# Reading an antibody interface with PspE, edit by edit

The target is the bacterial thiosulfate sulfurtransferase PspE: MGLFTLLHSTDINAGVAKYTKTNGAVLLDVRTVEEYRDGHIEGSINLPLDRITAIENTVKDKNTPLFVHCHSGIRSGQAVSYLKRKGYTKIENIGGIKSYGGKVVRS

The starting antibody Fv is: VH: EVQLVQSGAEVKKPGASVKVSCKASGYTFTSYIIHWVRQAPGQGLEWIGGIFLYIDEQIYRRKFQGRVTMTADTSTSTVYMELSSLRSEDTAVYYCARDDHDAFGYWGQGTLVTVSS VL: DVQVTQSPSSLSASVGDRVTITCRSSQSLLDSNVSYEISWYLHKPGKAPQLLIYEVSNRASGVPDRFSGSGSGTDFTLTISSLQPEDFATYYCMQLTWNSATFGQGTKVEIK

Computed backbone of the complex, before any changes:
Amino acid sequence: MGLFTLLHSTDINAGVAKYTKTNGAVLLDVRTVEEYRDGHIEGSINLPLDRITAIENTVKDKNTPLFVHCHSGIRSGQAVSYLKRKGYTKIENIGGIKSYGGKVVRS
Amino acid sequence: EVQLVQSGAEVKKPGASVKVSCKASGYTFTSYIIHWVRQAPGQGLEWIGGIFLYIDEQIYRRKFQGRVTMTADTSTSTVYMELSSLRSEDTAVYYCARDDHDAFGYWGQGTLVTVSS
Amino acid sequence: DVQVTQSPSSLSASVGDRVTITCRSSQSLLDSNVSYEISWYLHKPGKAPQLLIYEVSNRASGVPDRFSGSGSGTDFTLTISSLQPEDFATYYCMQLTWNSATFGQGTKVEIK
Repeated sequence: MGLFTLLHSTDINAGVAKYTKTNGAVLLDVRTVEEYRDGHIEGSINLPLDRITAIENTVKDKNTPLFVHCHSGIRSGQAVSYLKRKGYTKIENIGGIKSYGGKVVRS
Repeated sequence: EVQLVQSGAEVKKPGASVKVSCKASGYTFTSYIIHWVRQAPGQGLEWIGGIFLYIDEQIYRRKFQGRVTMTADTSTSTVYMELSSLRSEDTAVYYCARDDHDAFGYWGQGTLVTVSS
Repeated sequence: DVQVTQSPSSLSASVGDRVTITCRSSQSLLDSNVSYEISWYLHKPGKAPQLLIYEVSNRASGVPDRFSGSGSGTDFTLTISSLQPEDFATYYCMQLTWNSATFGQGTKVEIK
């Protein structure tokens, strides 16, 4: 199976814009809880990579569009690979928040 | 603090297998990727592969596909790398390393594996 | 696999010299949308490699100010602003993606 044929844009600014225009989409942040608390994109849901198996409790509909990011895009690439194998069909790696130019909030 | 302690040196004959251990301490074992890197005499560093412990997935460098197996025992916080069908060019120091900030920030002390007749 | 080429393969320099090592990835901006990071390592015989620079330009804890990293796209640089006697070592860059890590071939720095 060509996992590399499923790789997506790492331009997080374009990815977030696409997310905002996609009905029913989830913006998924796979960084640690501490990283998320210290600053994240408003409206994103934190599911740390080491807890990614909880996706099936968090996003039950596997046709849900998922826009996945982390710090640099590397952890989100790993998450996307895993989630595709678990049947999530509308999923994109949008790269890393370190390149995000929009609003970041704390929680 | 964070420590990676590897098993001792091994001497093997061509065609045998070797299994090197890497015991982790000082952090949440399943939250990180453990990579394996080797250096043969007179050669550079060479990545072998990595294991993402939480989901029990391995990614191997293509060169080693079919000869390497990485496993873990969460009850002992230990990662293993097994390399089969050993050849003389597999003689190297083998390192485990923890992925940290998308780089290898913590390293084991290294394990010399010698393959000779 | 992605190729990572360091230049030079070796060099000799005096204490106090400015040393520049370059690292070039075969993965160009035109070839892929795959995210990657660049890190730099120091390696001395008989010791484990030591992380110097992560995420292109961030110094690891305890690494002296004389080490700096820069670059973008496919071209990356490690600079040692004033070479010290303890900097005799082999230096490696490494490119990490979600499914691969690739070291450059190394640059041996000899101090004269």

Numbering runs sequentially along each chain. H: and L: mark heavy- and light-chain residues, and unprefixed residues belong to the target. Every structure and effect described here comes from computational prediction, not measurement.

The site centers on the target's His71–Gly73 loop and the helix that follows it. The light chain gathers around Ile74, lays L:Trp98 along the helix, and reaches Thr10 and Lys98. The heavy chain's CDR-H2 loop meets Tyr82 and Arg85 farther along the helix, and Asp50 in a neighboring loop. The starting design is the first lead.

## 1. H:Phe52 and L:Asn33

Changing H:phenylalanine 52 to lysine and L:asparagine 33 to tyrosine is predicted to impair binding severely. In the lead, H:Phe52 has no stable partner, while L:Asn33, in CDR-L1, makes a backbone hydrogen bond to Thr10. The variant cannot be placed reliably, so contacts cannot tell us whether the added charge or the added bulk is responsible.

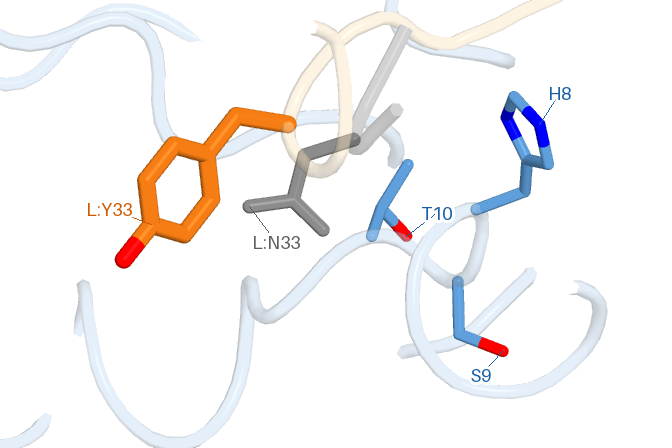
L:asparagine 33 to tyrosine near His8, Ser9 and Thr10, with the old side chain gray, the new one orange and target residues blue. Dashes in these pictures mark polar contacts in a single prediction; the discussion ignores those that don't recur across predictions.

## 2. H:Phe52 and L:Leu96

With H:phenylalanine 52 to leucine and L:leucine 96 to arginine, the design outperforms the start in silico and becomes the current lead. H:Leu52 rests against Gln78, a contact the ring lacks. In CDR-L3, L:Arg96 still meets Ile74, plausibly through its hydrocarbon stem. The new helix contact may explain the gain, but neither edit is tested alone.

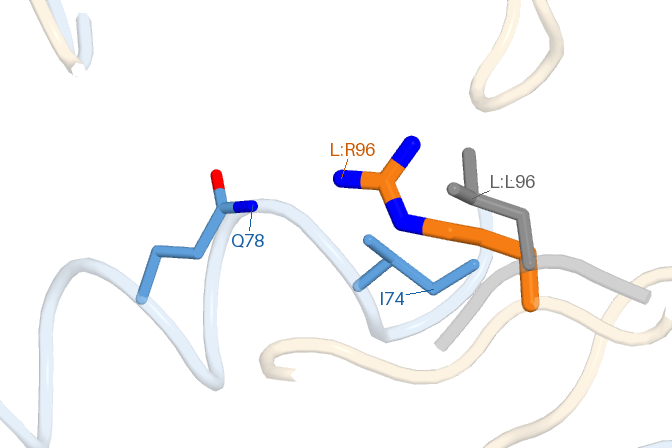
L:leucine 96 to arginine beside Ile74 and Gln78.

## 3. L:Ser35 and L:Val56

Editing L:serine 35 to alanine and L:valine 56 to isoleucine leaves predicted binding about the same, and the lead stands. Alanine sits against Gly73 as serine does, suggesting that the hydroxyl is dispensable here. Position L:56, in CDR-L2, makes no lasting contact either way.

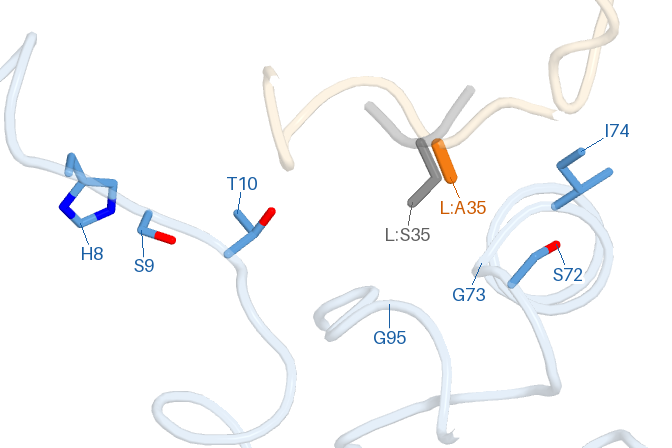
L:serine 35 to alanine near Ser72, Gly73 and Ile74.

## 4. L:Val34 and L:Thr97

The pairing of L:valine 34 to serine and L:threonine 97 to tyrosine is strongly disfavored by the calculation. In the lead, L:Val34 has a backbone hydrogen bond to Ser9, and L:Thr97 grazes Ile74. A large ring might crowd CDR-L3, but there is no dependable model of the variant to confirm this.

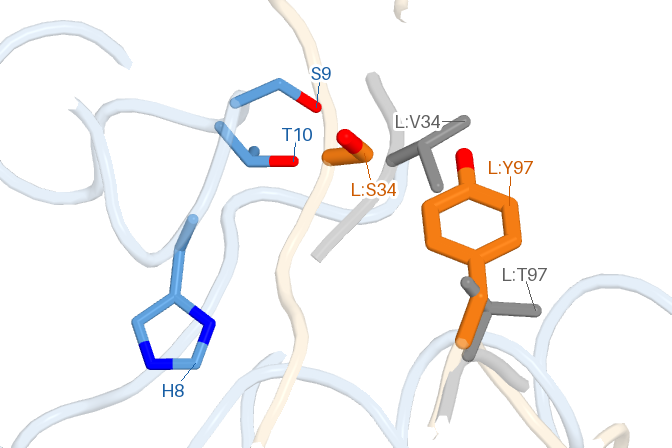
L:valine 34 to serine and L:threonine 97 to tyrosine, overlaid on the earlier pose, with His8, Ser9 and Thr10.

## 5. L:Val34 and L:Trp98

Combining L:valine 34 to serine with L:tryptophan 98 to leucine underperforms in silico. Tryptophan spans Ile74, Gly77, Gln78 and Ser81, with a backbone hydrogen bond to Gln78, whereas leucine keeps only Gly77. The Ser9 bond also disappears.

The antibody shifts, gaining hydrogen bonds to Lys98 and His71 but bringing L:Glu55 near the similarly charged Glu35. Lost helix coverage is a likely cost, although the two edits cannot be separated.

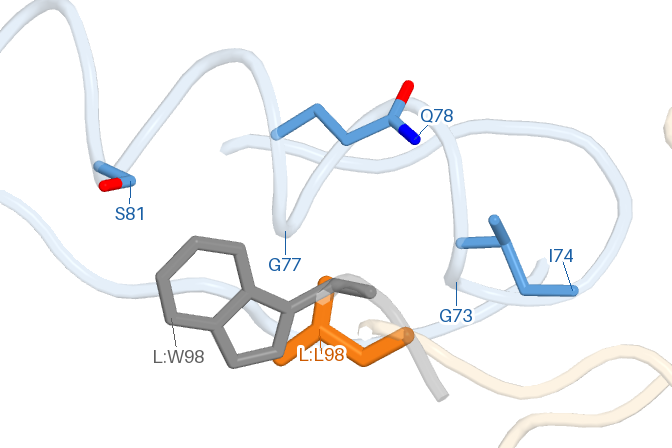
L:tryptophan 98 to leucine beside Ile74, Gly77, Gln78 and Ser81.

## 6. L:Glu55 and L:Arg96

Together, L:glutamate 55 to aspartate and L:arginine 96 to asparagine are predicted to impair binding greatly. The original residues hydrogen-bond to His71 and lie against Ile74, respectively. Both replacements are shorter and may fail to reach, though the calculation finds no trustworthy arrangement to inspect.

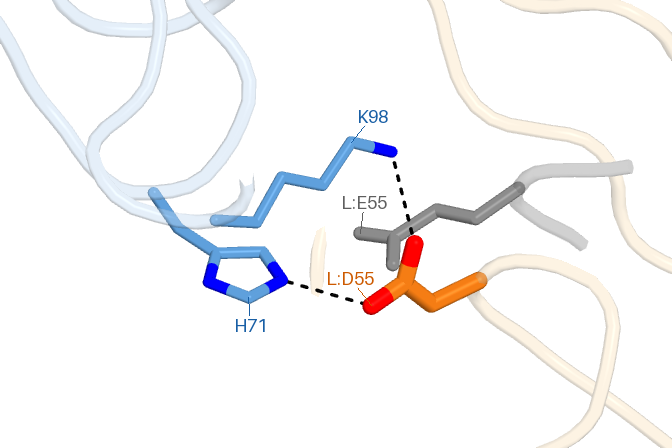
L:glutamate 55 to aspartate with His71 and Lys98.

## 7. H:Tyr54 and L:Ser35

Changing H:tyrosine 54 to phenylalanine and L:serine 35 to glycine is predicted to improve binding, and both edits enter the current lead. The ring keeps Leu49 and Asp50 without its hydroxyl. Glycine trades packing against Gly73 for glancing contact with Ser72, Gly73 and Ile74, and the antibody repositions. These contacts do not clearly explain the gain.

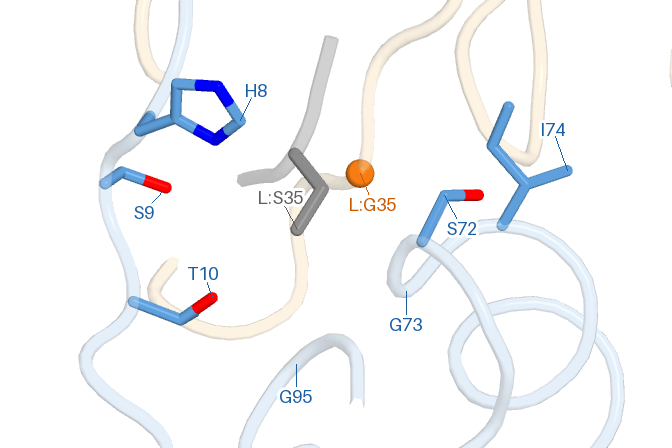
L:serine 35 to glycine near Ser72, Gly73 and Ile74.

## 8. H:Asp102 and L:Asn33

A design with H:aspartate 102 to isoleucine and L:asparagine 33 to serine roughly ties in silico, so the lead is kept. In CDR-H3, position H:102 gives up Ile74 and only brushes His71. As the pose moves, H:His101 meets Arg75 and L:Ser33 makes a backbone hydrogen bond to Thr10, perhaps offsetting that loss.

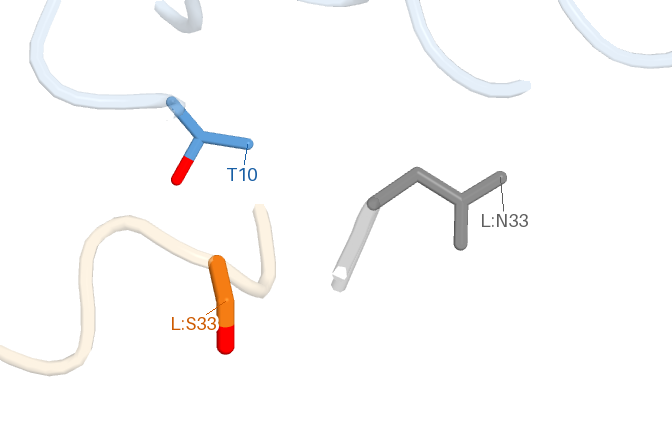
L:asparagine 33 to serine beside Thr10, with the earlier binder overlaid on the new pose.

## 9. H:Phe54 and L:Thr97

Editing H:phenylalanine 54 to asparagine and L:threonine 97 to histidine underperforms badly in silico. No convincing complex forms. A small polar residue probably cannot replace the ring over Leu49 and Asp50, and histidine may be too large where threonine skims Ile74.

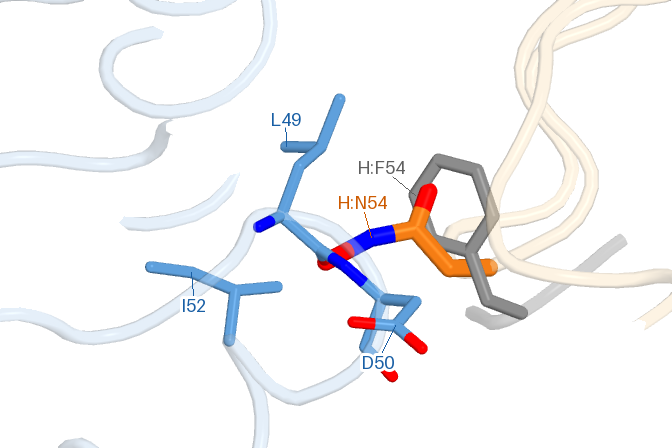
H:phenylalanine 54 to asparagine with Leu49, Asp50 and Ile52.

## 10. H:Asp102 and L:Val34

With H:aspartate 102 to tryptophan and L:valine 34 to threonine, predicted binding hardly changes, and neither edit is kept. Position H:102 exchanges Ile74 for His71, while L:34 stays peripheral. The shifted antibody gains packing against Arg75, a hydrogen bond to Ser72 and a salt bridge from L:Glu55 to Lys98, but H:Leu52 leaves Gln78. The changes appear to cancel.

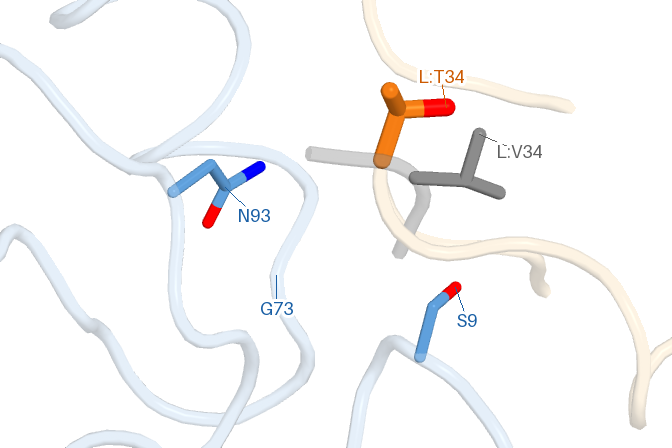
L:valine 34 to threonine near Ser9, Gly73 and Asn93.

## 11. H:Phe54 and H:Glu57

Pairing H:phenylalanine 54 to isoleucine with H:glutamate 57 to aspartate is heavily disfavored by the calculation. The variant's placement is uncertain. Branched isoleucine may fit Leu49 and Asp50 less well than a flat ring, and aspartate may be too short for glutamate's salt bridge to Arg85. Preserving hydrophobicity and charge does not preserve geometry.

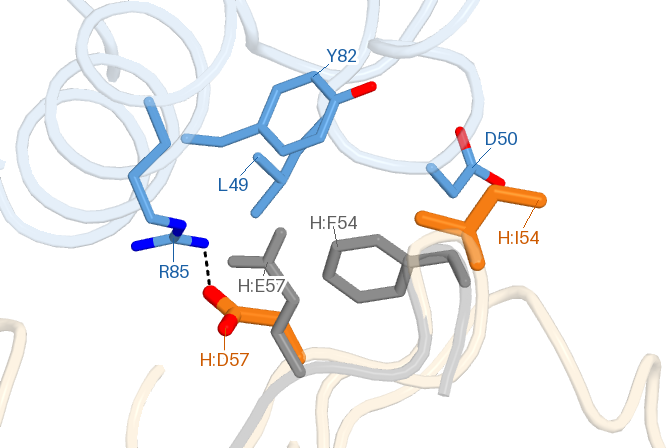
H:phenylalanine 54 to isoleucine and H:glutamate 57 to aspartate with Leu49, Asp50, Tyr82 and Arg85.

## 12. H:Phe54 and L:Val34

The edits H:phenylalanine 54 to tyrosine and L:valine 34 to histidine are predicted to impair binding. Tyrosine retains Leu49 and Asp50. Valine lightly touches Thr10 and Asn93, whereas histidine skirts Gly73, Ile74, Gly77 and Asn93. Alongside design 7, this suggests a preference for phenylalanine, though a second edit confounds both comparisons.

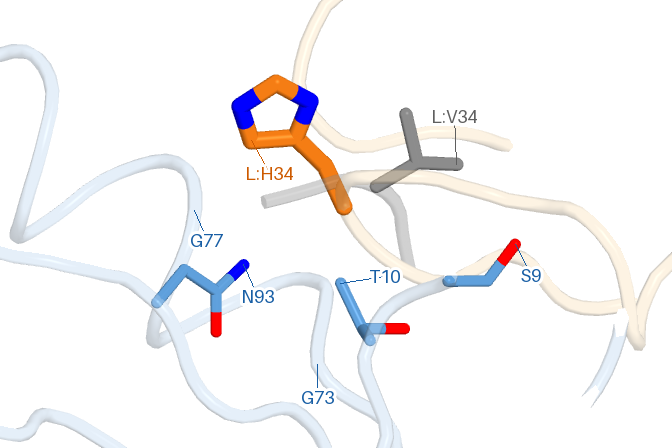
L:valine 34 to histidine near Thr10, Gly73, Gly77 and Asn93.

## 13. L:Asn33 and L:Val34

Changing L:asparagine 33 to phenylalanine and L:valine 34 to leucine is about neutral in the calculation, leaving the lead in place. L:Phe33 turns a faint Thr10 contact into packing and a backbone hydrogen bond, while L:Leu34 remains marginal. Extra contact at this edge brings no evident benefit.

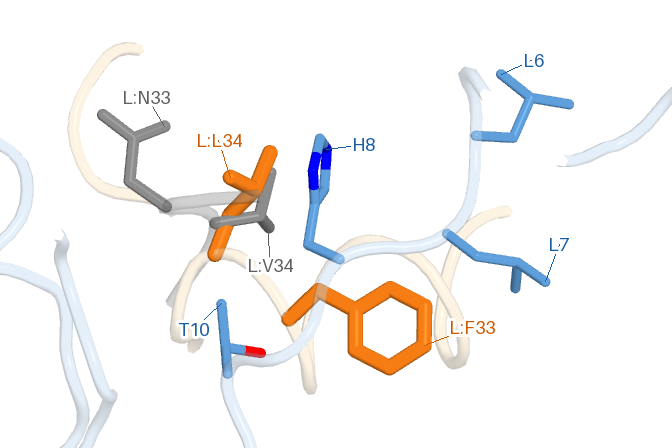
L:asparagine 33 to phenylalanine and L:valine 34 to leucine near Leu6, Leu7, His8 and Thr10, with the earlier binder overlaid on the new pose.

## 14. L:Asn33 and L:Gly35

The combination of L:asparagine 33 to aspartate and L:glycine 35 to serine is favored by the calculation and becomes the current lead. Loose contacts become defined ones: L:Asp33 forms a backbone hydrogen bond to Thr10, and L:Ser35 sits against Gly73 while hydrogen-bonding to the Ser72 backbone. The Thr10 bond also appears in designs 8 and 13 without a gain, so it is probably not the whole explanation.

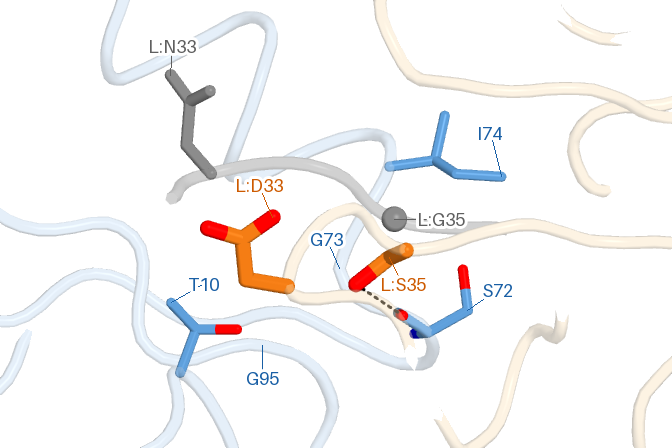
L:asparagine 33 to aspartate and L:glycine 35 to serine near Thr10, Ser72 and Gly73, with the earlier binder overlaid on the new pose.

## 15. H:Phe54 and H:Ile55

Editing H:phenylalanine 54 to leucine and H:isoleucine 55 to asparagine is predicted to impair binding sharply. In the lead, these neighbors cover Leu49, Asp50 and Tyr82. Removing the ring and putting an amide beside Tyr82 may undo that packing, but no reliable structure emerges to show it.

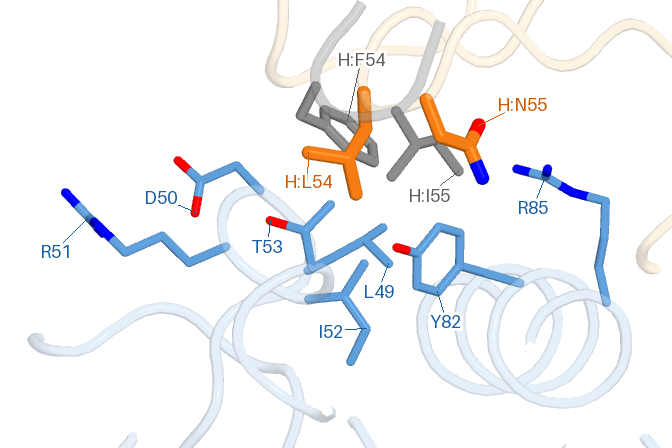
H:phenylalanine 54 to leucine and H:isoleucine 55 to asparagine with Leu49, Asp50 and Tyr82.

## 16. H:Leu52 and H:Phe54

With H:leucine 52 to tryptophan and H:phenylalanine 54 to proline, the design underperforms in silico by a wide margin. Tryptophan reaches Leu49 and Tyr82 as well as Gln78, but proline keeps only Asp50. The light chain also loses its backbone hydrogen bonds to Thr10 and Gln78. Extra bulk or proline's constrained backbone may disturb the fit well beyond CDR-H2.

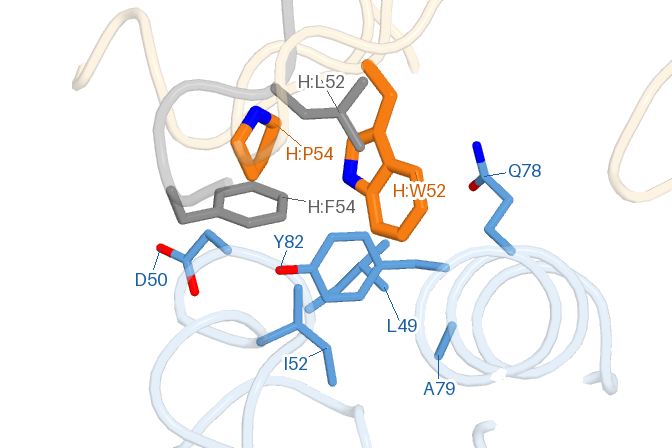
H:leucine 52 to tryptophan and H:phenylalanine 54 to proline near Leu49, Asp50, Gln78 and Tyr82.

## 17. H:Ile33 and H:Asp102

Changing H:isoleucine 33 to threonine and H:aspartate 102 to tyrosine is disfavored by the calculation. Position H:33, in CDR-H1, loses its slight touch on Gln78. H:Tyr102 leaves Ile74 for His71 and hydrogen-bonds to Glu35. The pose shifts, gaining the Arg75, Ser72 and Lys98 contacts seen in design 10 but losing the bond from L:Asp33 to Thr10. The losses seem to outweigh the additions.

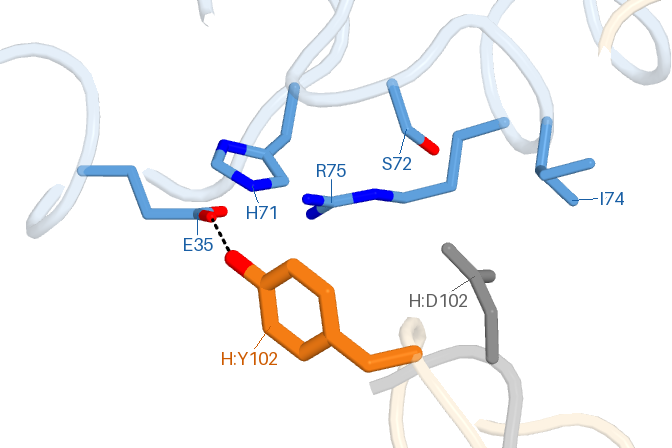
H:aspartate 102 to tyrosine with Glu35, His71, Ile74 and Arg75.

## What PspE wants from a binder

Design 14 is the best overall. It far outperforms the start in silico, with a confidently modelled interface, and differs from it by H:Leu52, H:Phe54, L:Asp33 and L:Arg96.

Its sequence is: VH: EVQLVQSGAEVKKPGASVKVSCKASGYTFTSYIIHWVRQAPGQGLEWIGGILLFIDEQIYRRKFQGRVTMTADTSTSTVYMELSSLRSEDTAVYYCARDDHDAFGYWGQGTLVTVSS VL: DVQVTQSPSSLSASVGDRVTITCRSSQSLLDSDVSYEISWYLHKPGKAPQLLIYEVSNRASGVPDRFSGSGSGTDFTLTISSLQPEDFATYYCMQRTWNSATFGQGTKVEIK

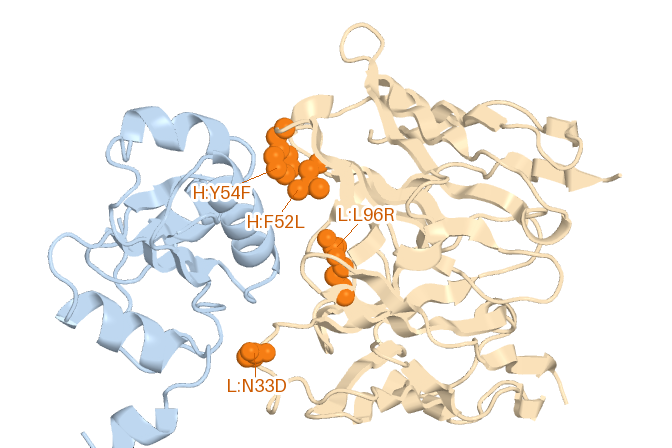
The final complex, with the target pale blue, the binder pale orange and side chains that differ from the start as orange spheres.

Because the edits come in pairs, preferences at single positions are inferences. On the heavy chain, the predictions favor a hydrophobic CDR-H2: leucine at H:52 against Gln78, phenylalanine at H:54 over Leu49 and Asp50, and isoleucine at H:55 against Tyr82. Polar contacts flank this patch, with H:Glu57 pairing with Arg85 and H:Ser31 hydrogen-bonding to Asp50.

On the light chain, they favor the broad ring of L:Trp98 along the helix and the long L:Arg96 against Ile74, which H:Asp102 also contacts. A small residue suits L:35 beside Gly73, with serine plus L:Asp33 faring best. Glutamates at L:37 and L:55 reach Lys98 and His71, respectively.

The predictions disfavor designs that remove the ring at H:54 or L:98, enlarge L:97, put lysine or tryptophan at H:52, make H:55 polar, or shorten the glutamates at H:57 and L:55. Positions L:33, L:34 and H:102 accept some variety, but added contacts there do not reliably improve predicted binding.